# Substitutions in a nanobody against a phage-related protein

The surface that this nanobody covered, on a bacterial phage-related protein, was largely helical and mixed charged side chains with hydrophobic ones. Beside it lay a short stretch of strand and a loop carrying proline and leucine.

The target sequence: MKRLPARFFRSANNVEPVKEWLKTLDREDCRIIGSDIKDVEFSFPIGLPLCRALSGYKDLWEIRSKITGGKIARVIFYISNGEMILLHGFIKKSQKTPKKEIDLAVKRQKEHQKYD

The starting nanobody: QVQLQESGGGLVQPGGSLRLSCAASGFTISSYSMRWYRQAPGEEREFVAFISQSFGTTNYADSVKGRFTISRDNGKNTLYLQMNSLKPEDTAVYFCVAWDGFYPLSWGQGTQVTVSS

A model of the two together, with the target as the first chain:
Amino acid sequence: MKRLPARFFRSANNVEPVKEWLKTLDREDCRIIGSDIKDVEFSFPIGLPLCRALSGYKDLWEIRSKITGGKIARVIFYISNGEMILLHGFIKKSQKTPKKEIDLAVKRQKEHQKYD
Amino acid sequence: QVQLQESGGGLVQPGGSLRLSCAASGFTISSYSMRWYRQAPGEEREFVAFISQSFGTTNYADSVKGRFTISRDNGKNTLYLQMNSLKPEDTAVYFCVAWDGFYPLSWGQGTQVTVSS
């Protein structure tokens, strides 16, 4: 059984940003990220290198996927009612997660919490 | 043509050990999340273990944690399941599977493990 079932965050405009972001990636990268999300569903809590908590942000976590071209894709999620809510996905070569990306995830987290 | 062949099953006494092998052809196992599942008669398939694609991260079902070890030999394109301290409850057909994104790519045909005195 899954330990932490994944759900795509859905905006008030009925858009699922992580799902749409995945569609913009080439097929191999999308498949890698999907497999890593699935692995976290069955294993959470699990640590680096696959998954980590985001320091300084309550209940925010990041799945890390080693995709083609030597890049790391990152999917930010939070836990709500025993589910992994996928908030934001992005690809950066830098070690740091840019504050802009985290701020977007936090905005979506707050939007999702309004419907709890 | 993606194929997975399990082997190494058999009859073993409680407390014994077995090593299952899963030989892959038509794809490279290090490029996929690889998993073991098992199915006892009259039951649904049960997750046993995975080894992730991105970093080779492993994890196990609680029922086998500490007794089973998943590993792979990329040079032989083969997945393994080392099963120690076997119990009658471990009796099942064991399947390896390659996972491609959110869906399974291919299943093996299974190998029977029977733990009985």
């Amino acid at each position: 059984m899954k330990r932490l079932p994944a759900r795509f965050f859905r905006s008030a405009n009925n858009v699922e940003p992580v799902k749409e972001w995945l569609k913009t990636l080439d097929r191999e990268d999308c498949r890698i990220i999907g497999s890593d999300i699935k692995d976290v569903e069955f294993s959470f809590p699990i640590g680096l290198p696959l998954c980590r908590a985001l320091s300084g942000y309550k209940d925010l976590w990041e799945i890390r996927s080693k995709i083609t071209g030597g890049k790391i894709a990152r999917v930010i999620f939070y836990i709500s009612n025993g589910e992994m809510i996928l908030l934001h996905g992005f690809i950066k070569k830098s070690q740091k997660t840019p504050k802009k990306e985290i701020d977007l995830a936090v905005k979506r987290q707050k939007e999702h919490q309004k419907y709890d | 043509q993606v194929q997975l062949q399990e082997s190494g099953g058999g009859l073993v006494q409680p407390g014994g050990s077995l090593r299952l092998s899963c030989a892959a052809s038509g794809f490279t196992i290090s490029s996929y999340s690889m998993r073991w599942y098992r199915q006892a008669p009259g039951e649904e398939r049960e997750f046993v273990a995975f080894i992730s694609q991105s970093f080779g991260t492993t994890n196990y079902a609680d029922s086998v944690k500490g007794r089973f070890t998943i590993s792979r030999d990329n040079g032989k394109n083969t997945l393994y399941l080392q099963m120690n301290s076997l119990k009658p409850e471990d009796t099942a057909v064991y399947f390896c599977v390659a996972w491609d994104g959110f869906y399974p790519l291919s299943w093996g045909q299974g190998t029977q493990v029977t733990v009985s005195s």

Residues are numbered sequentially along each chain, not by an antibody scheme, and CDR1, CDR2 and CDR3 are the nanobody's binding loops. Every structure here, and every gain, loss or tie, was a computational estimate rather than a measurement. Each trial was compared with the parent sequence, meaning the best design up to that point.

Trial 1. Relative to the parent sequence, Phe55 to Tyr in CDR2 seemed to leave predicted complex formation about the same. Both rings lay against the target's Pro49, Leu50, Arg64 and Lys66, and the tyrosine added a hydrogen bond to the backbone of Arg64. A new hydrogen bond may only repay the cost of taking a polar group out of water, which could explain the tie. Phe55 was kept.

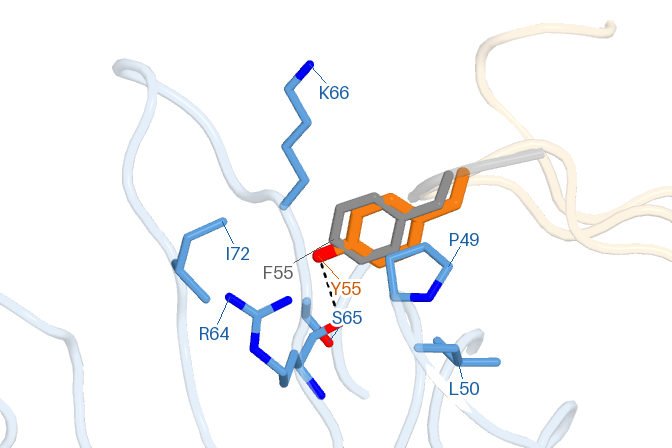
Phe55 to Tyr, with the old side chain gray, the new one orange and target residues, including Pro49, Leu50, Arg64 and Lys66, blue. Dashes in these pictures mark polar contacts in a single prediction; only those that persist from model to model count as bonds in the text.

Trial 2. Together, Ser33 to Lys in CDR1, Ser54 to Asp in CDR2 and Trp99 to Glu in CDR3 weakened predicted binding, and no reliable complex emerged. In the parent, Ser33 hydrogen-bonded to the target's Asp39, Ser54 bonded to Asp36 and the backbone of Lys66, and Trp99 rested on Lys38. An aspartate next to Asp36 could have been repelled, but the three effects could not be separated. All were dropped.

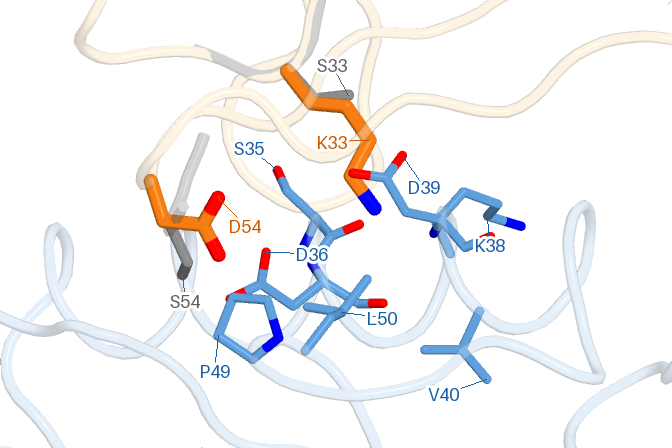
Ser33 to Lys and Ser54 to Asp, laid onto the parent's pose near the target's Asp36 and Asp39.

Trial 3. With Ser33 to Arg alone, predicted binding went down. The serine's hydrogen bond to the target's Asp39 gave way to a model too uncertain to read. Arginine looks like a natural partner for aspartate, but a site within reach of a short serine may have had no room for it. Ser33 stayed.

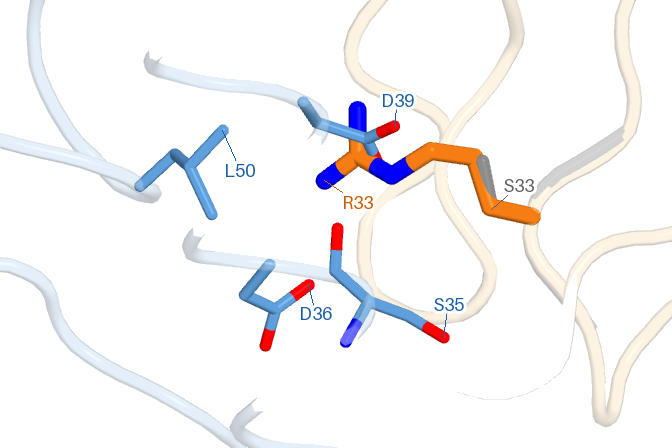
Ser33 to Arg, laid onto the parent's pose near the target's Ser35, Asp36 and Asp39.

Trial 4. Gln53 to Val in CDR2 seemed to favor complex formation strongly in the prediction. Both side chains touched the target's Ile32, a hydrophobic partner better matched by valine than by a polar amide. The binder's Ser54 also gained a hydrogen bond from its backbone to the target's Asp36, while Gly101 in CDR3 lost its backbone-to-backbone bond with the target's Ser35. The compact valine may have let CDR2 settle closer. This variant became the parent sequence.

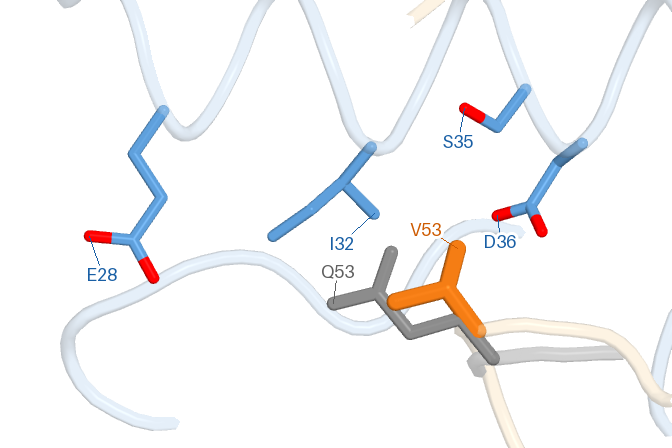
Gln53 to Val beside the target's Ile32, Ser35 and Asp36.

Trial 5. Tyr32 to Asp in CDR1, with Ser54 to Val and Thr57 to Phe in CDR2, greatly weakened predicted binding. Tyr32 had lain against the target's Arg31, Thr57 against Ile46 and Leu50, and Ser54 had bonded to Asp36 and Lys66. The variant could not be placed with confidence. Valine lacks serine's hydroxyl, which was one plausible cost among several, and the set was discarded.

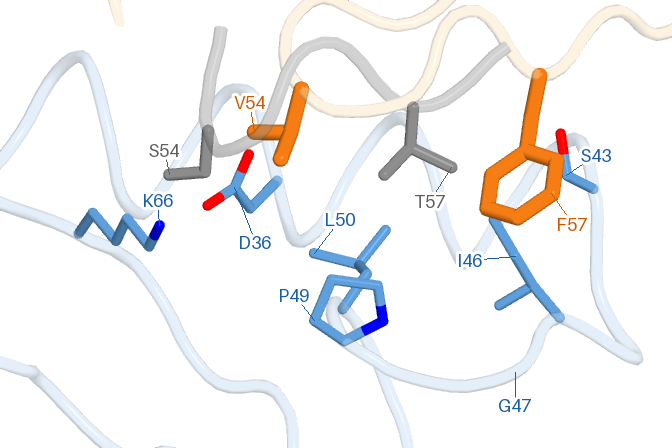
Ser54 to Val and Thr57 to Phe, with the target's Asp36, Ile46, Leu50 and Lys66.

Trial 6. With Phe55 to Asn in CDR2, plus Gly101 to Ala and Phe102 to Tyr in CDR3, predicted binding fell sharply, and the model gave no dependable arrangement. In the parent, Phe55 sat among the target's Pro49, Arg64, Lys66 and Ile72. Gly101 bonded through its backbone to Ser35, and Phe102 touched Phe8, Leu22, Gly34, Ile37 and Lys38. A small, polar asparagine would cover less than the ring did, though it could not be singled out. The parent was unchanged.

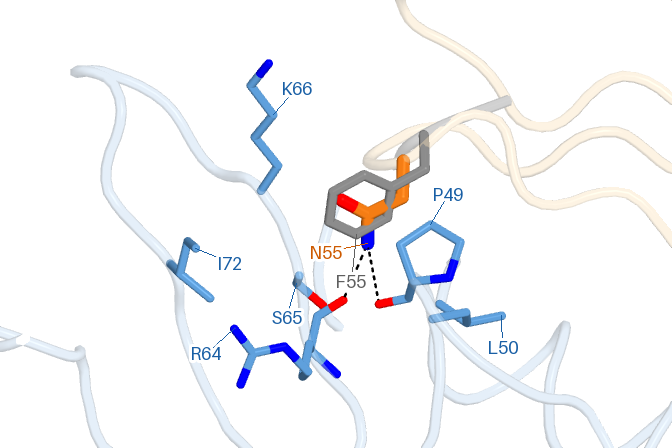
Phe55 to Asn among the target's Pro49, Arg64, Lys66 and Ile72.

Trial 7. Three CDR2 substitutions, Val53 to Arg, Ser54 to Thr and Thr57 to Val, seemed to disfavor predicted complex formation heavily. No trustworthy structure showed what became of the contacts with the target's Ile32, Asp36 and Ile46. A long, charged arginine beside Ile32 or an extra methyl beside Asp36 might have crowded the loop, but the result judged only the combination. It was not carried forward.

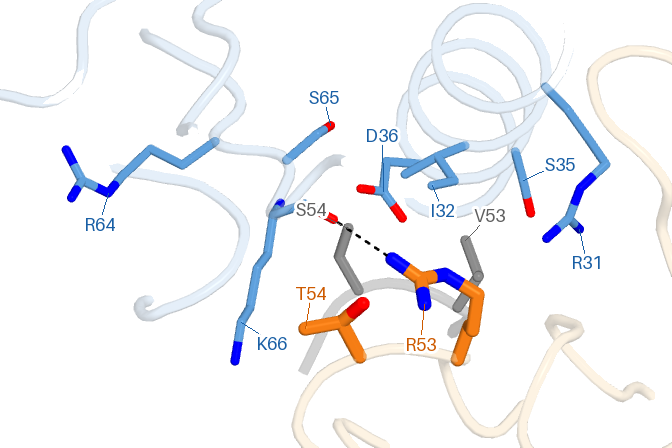
Val53 to Arg and Ser54 to Thr near the target's Ile32, Asp36 and Lys66.

Trial 8. Ser54 to Asn on its own weakened predicted binding. The asparagine still touched the target's Lys66 and bonded to its backbone, but the hydrogen bonds to Asp36 and the packing on Ser65 were gone. Being polar was apparently not enough: serine's short reach seemed to let it engage the helix and the strand at once. Ser54 was retained.

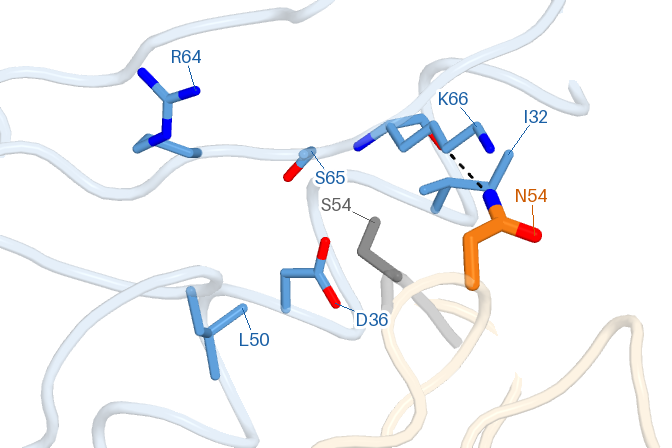
Ser54 to Asn with the target's Asp36, Ser65 and Lys66.

Trial 9. When Ser33 to Ile, Thr57 to Tyr and Trp99 to Glu were combined, predicted binding dropped steeply, leaving no credible model of the complex. Isoleucine could not supply Ser33's hydrogen bond to the target's Asp39, and tyrosine brought bulk to the site by Ile46 and Leu50. Glutamate offered Lys38 an opposite charge but took away a broad ring. Any of these could have contributed, and none was kept.

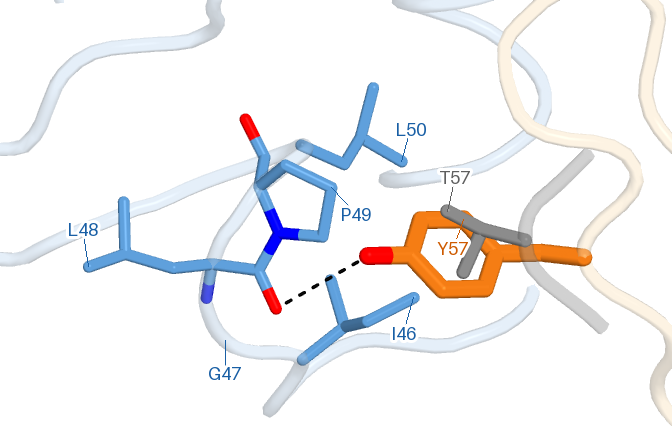
Thr57 to Tyr by the target's Ile46, Pro49 and Leu50.

Trial 10. Ser31 to Thr in CDR1, with Val53 to His and Thr57 to Tyr, seemed to disfavor complex formation strongly, and the predicted placement was unreliable. Ser31 had bonded to the target's Arg31 through its backbone, which threonine could in principle also do. The rings introduced near Ile32 and Ile46 were larger changes and so likelier suspects, though unproven ones. The parent sequence stood.

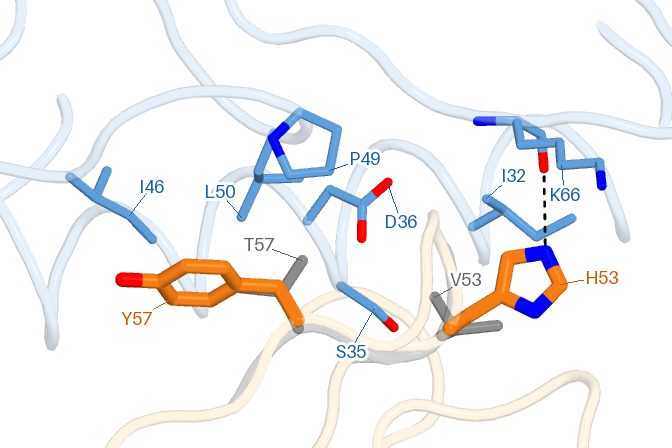
Val53 to His and Thr57 to Tyr, with the target's Ile32, Ile46 and Leu50.

Trial 11. Val53 to His, Phe55 to Gly and Trp99 to Phe together weakened predicted binding severely. Glycine removed the ring that had lain on the target's Pro49 and Ile72, histidine put a polar ring by Ile32, and phenylalanine offered Lys38 a smaller face. Lost packing was a reasonable guess, but no well-defined complex was available to check it. These substitutions were set aside.

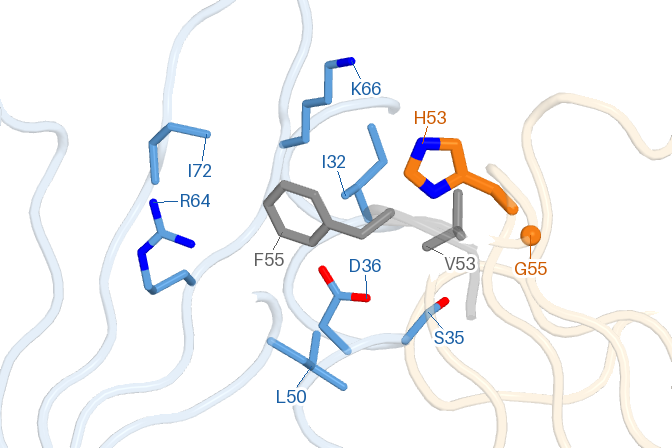
Val53 to His and Phe55 to Gly, laid onto the parent's pose near the target's Ile32, Arg64, Lys66 and Ile72.

Trial 12. With Val53 to Tyr alone, predicted binding went down a long way. The ring still touched the target's Ile32, but the binder's Ser54 lost its backbone bond to Asp36, and the binder's Arg35 lost its bond to the backbone of Lys38. Gly101 regained its backbone-to-backbone bond with the target's Ser35. This reversed the exchange seen in trial 4, suggesting that bulk here shifted how the loops sat. Val53 stayed.

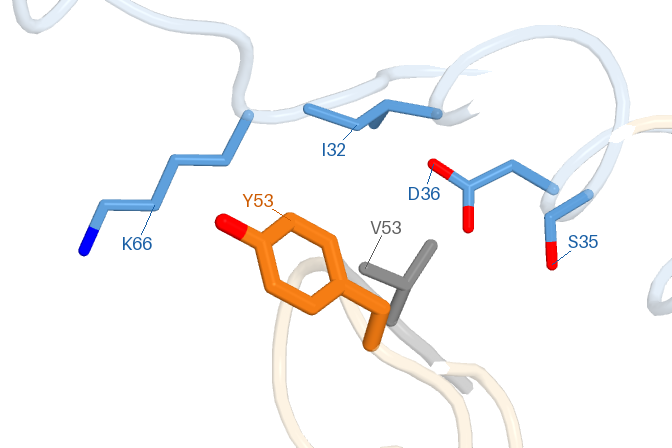
Val53 to Tyr beside the target's Ile32, Ser35 and Asp36.

Trial 13. Thr57 to Tyr, this time by itself, seemed to disfavor predicted complex formation. The tyrosine kept contact with the target's Ile46 and traded Leu50 for Pro49, while the binder's Ser54 again lost its backbone bond to Asp36. The larger side chain may have nudged CDR2 out of position, and it was not adopted.

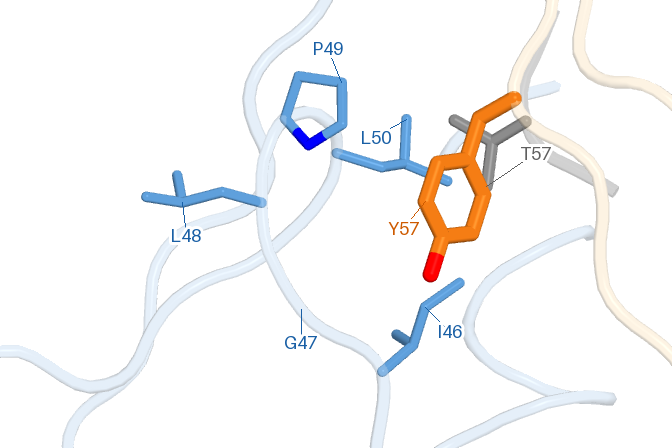
Thr57 to Tyr against the target's Ile46, Pro49 and Leu50.

Trial 14. Val53 to Ile weakened predicted binding. Isoleucine touched the target's Ile32 just as valine had, yet Ser54's backbone bond to Asp36 disappeared and Gly101's backbone-to-backbone bond with the target's Ser35 returned. Glutamine, tyrosine and isoleucine, all larger than valine, shared this pattern. Size therefore seemed to matter down to a single carbon, and valine was kept.

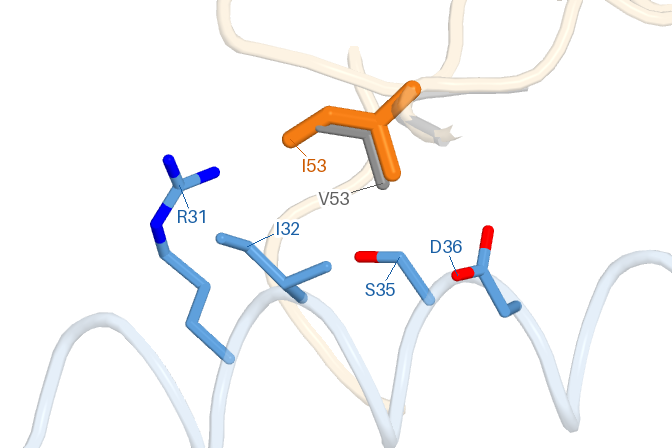
Val53 to Ile beside the target's Ile32, Ser35 and Asp36.

Trial 15. With Ser52 to Arg in CDR2, predicted binding plunged. The serine had only grazed the target's Asp36 and Asp39, and the arginine variant yielded no convincing complex. As at binder position 33, a nearby negative charge did not make arginine welcome, probably because space was short. Ser52 remained.

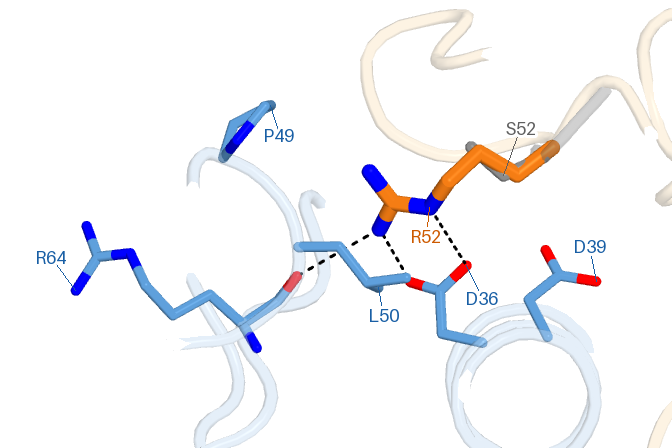
Ser52 to Arg near the target's Asp36 and Asp39.

Trial 16. Thr57 to Val, now alone, seemed to favor predicted complex formation. Threonine had touched the target's Ile46 and Leu50, whereas valine rested on Pro49, a shift that did not itself explain the gain. Valine keeps threonine's shape while replacing its hydroxyl with a methyl, which plausibly suited this hydrophobic loop without adding tyrosine's bulk. A useful substitution had thus been hidden in the combination of trial 7. This variant became the parent sequence.

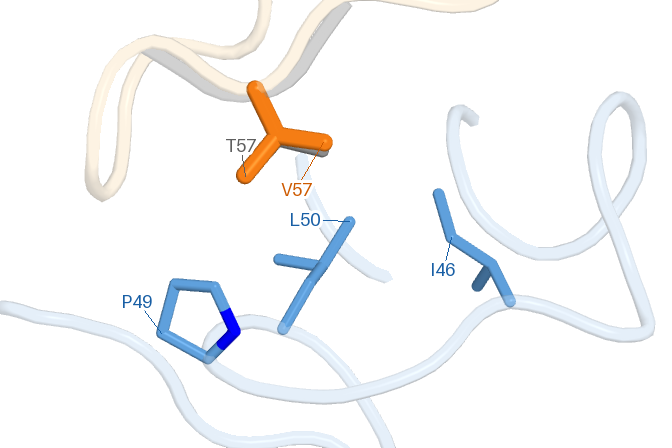
Thr57 to Val by the target's Ile46, Pro49 and Leu50.

Trial 17. Tyr32 to Gln weakened predicted binding. Packing against the target's Arg31 was replaced by a hydrogen bond to it, and the binder's Asp100 gained a salt bridge to the same arginine. Such polar contacts compete with water and may have been worth less than an aromatic face against the arginine. Tyr32 was kept.

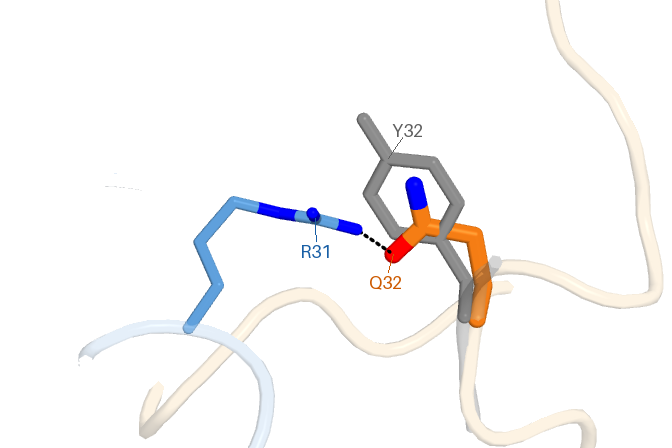
Tyr32 to Gln next to the target's Arg31.

Trial 18. With Asp100 to Glu in CDR3, predicted binding stayed about where it was. Both acids touched the target's Arg31, and the longer glutamate also formed a salt bridge with Arg27. Pairing two flexible side chains can cost about as much as it returns, which may account for the tie. Asp100 stayed.

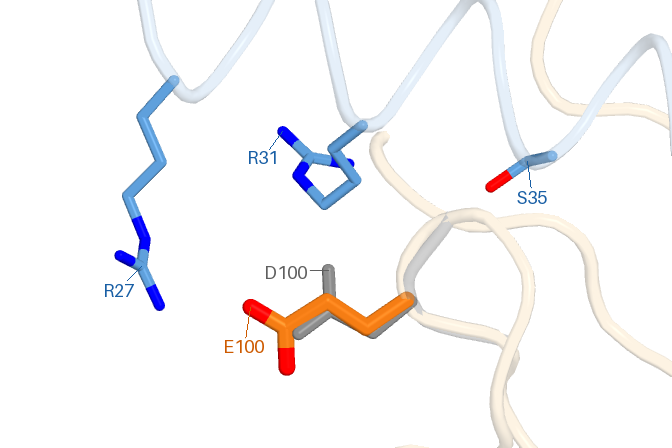
Asp100 to Glu with the target's Arg27 and Arg31.

Trial 19. Arg35 to Trp in CDR1, Asn59 to Tyr in CDR2 and Phe102 to Tyr in CDR3 together seemed to favor predicted complex formation. Trp35 gave up arginine's salt bridge to the target's Asp39 and its bond to the Lys38 backbone, but hydrogen-bonded to Asp39 and lay against Lys38 and Phe42. Tyr59 kept the contact with Ser43, reached Ile46 and bonded to Arg3. Tyr102 stayed on Gly34 and left Phe8, Leu22 and Ile37 for Lys38 and a hydrogen bond with Glu41. Elsewhere, the binder's Val57 picked up Ile46, and its framework Phe47 lost contact with Phe42. Each new ring combined packing with a polar bond, which may have suited this mixed surface, but none could be credited separately. All three were kept.

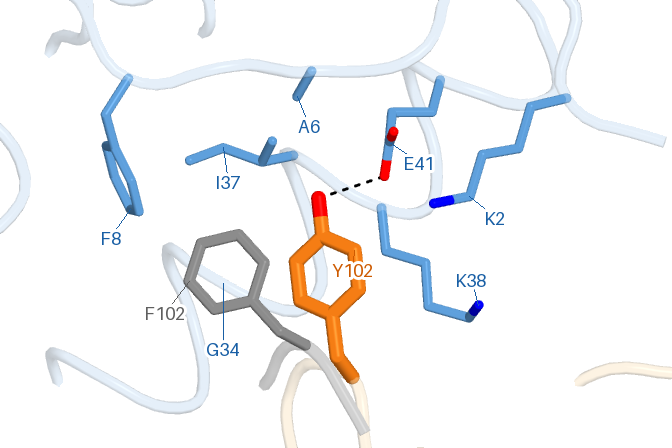
Phe102 to Tyr with the target's Gly34, Ile37, Lys38 and Glu41.

The best design overall was the one from trial 19, carrying Arg35 to Trp, Gln53 to Val, Thr57 to Val, Asn59 to Tyr and Phe102 to Tyr. Its interface was modelled with confidence, and it was predicted to bind far better than the starting nanobody.

The final sequence: QVQLQESGGGLVQPGGSLRLSCAASGFTISSYSMWWYRQAPGEEREFVAFISVSFGVTYYADSVKGRFTISRDNGKNTLYLQMNSLKPEDTAVYFCVAWDGYYPLSWGQGTQVTVSS

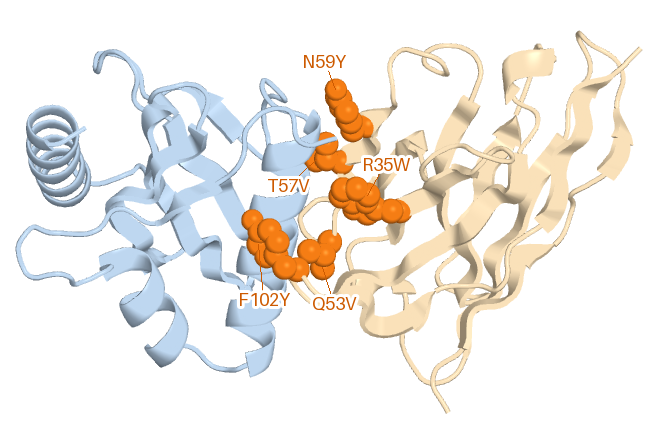
The final complex, with the target pale blue, the binder pale orange and the side chains that differ from the start shown as orange spheres.

The predictions favored a compact CDR2 at the heart of the interface. That meant valine at binder position 53 against the target's Ile32, serine at 54 linking Asp36 to Lys66, and valine at 57 by Ile46 and Pro49. At 55, either phenylalanine or tyrosine served against Pro49, Arg64 and Lys66. Near the target's acidic Asp36 and Asp39, the small serines at binder positions 33 and 52 were preferred.

Around that core, the predictions favored tyrosine at binder position 32 against the target's Arg31 and accepted either acid at 100. As a set, they also favored Trp35, Tyr59 and Tyr102, rings that could both pack and donate or accept a hydrogen bond. They argued against arginine at 33 or 52, side chains larger than valine at 53, asparagine at 54, tyrosine at 57 and glutamine at 32. On this surface, an extra hydrogen bond or salt bridge was not enough by itself to improve predicted binding, and close fit appeared to count for more.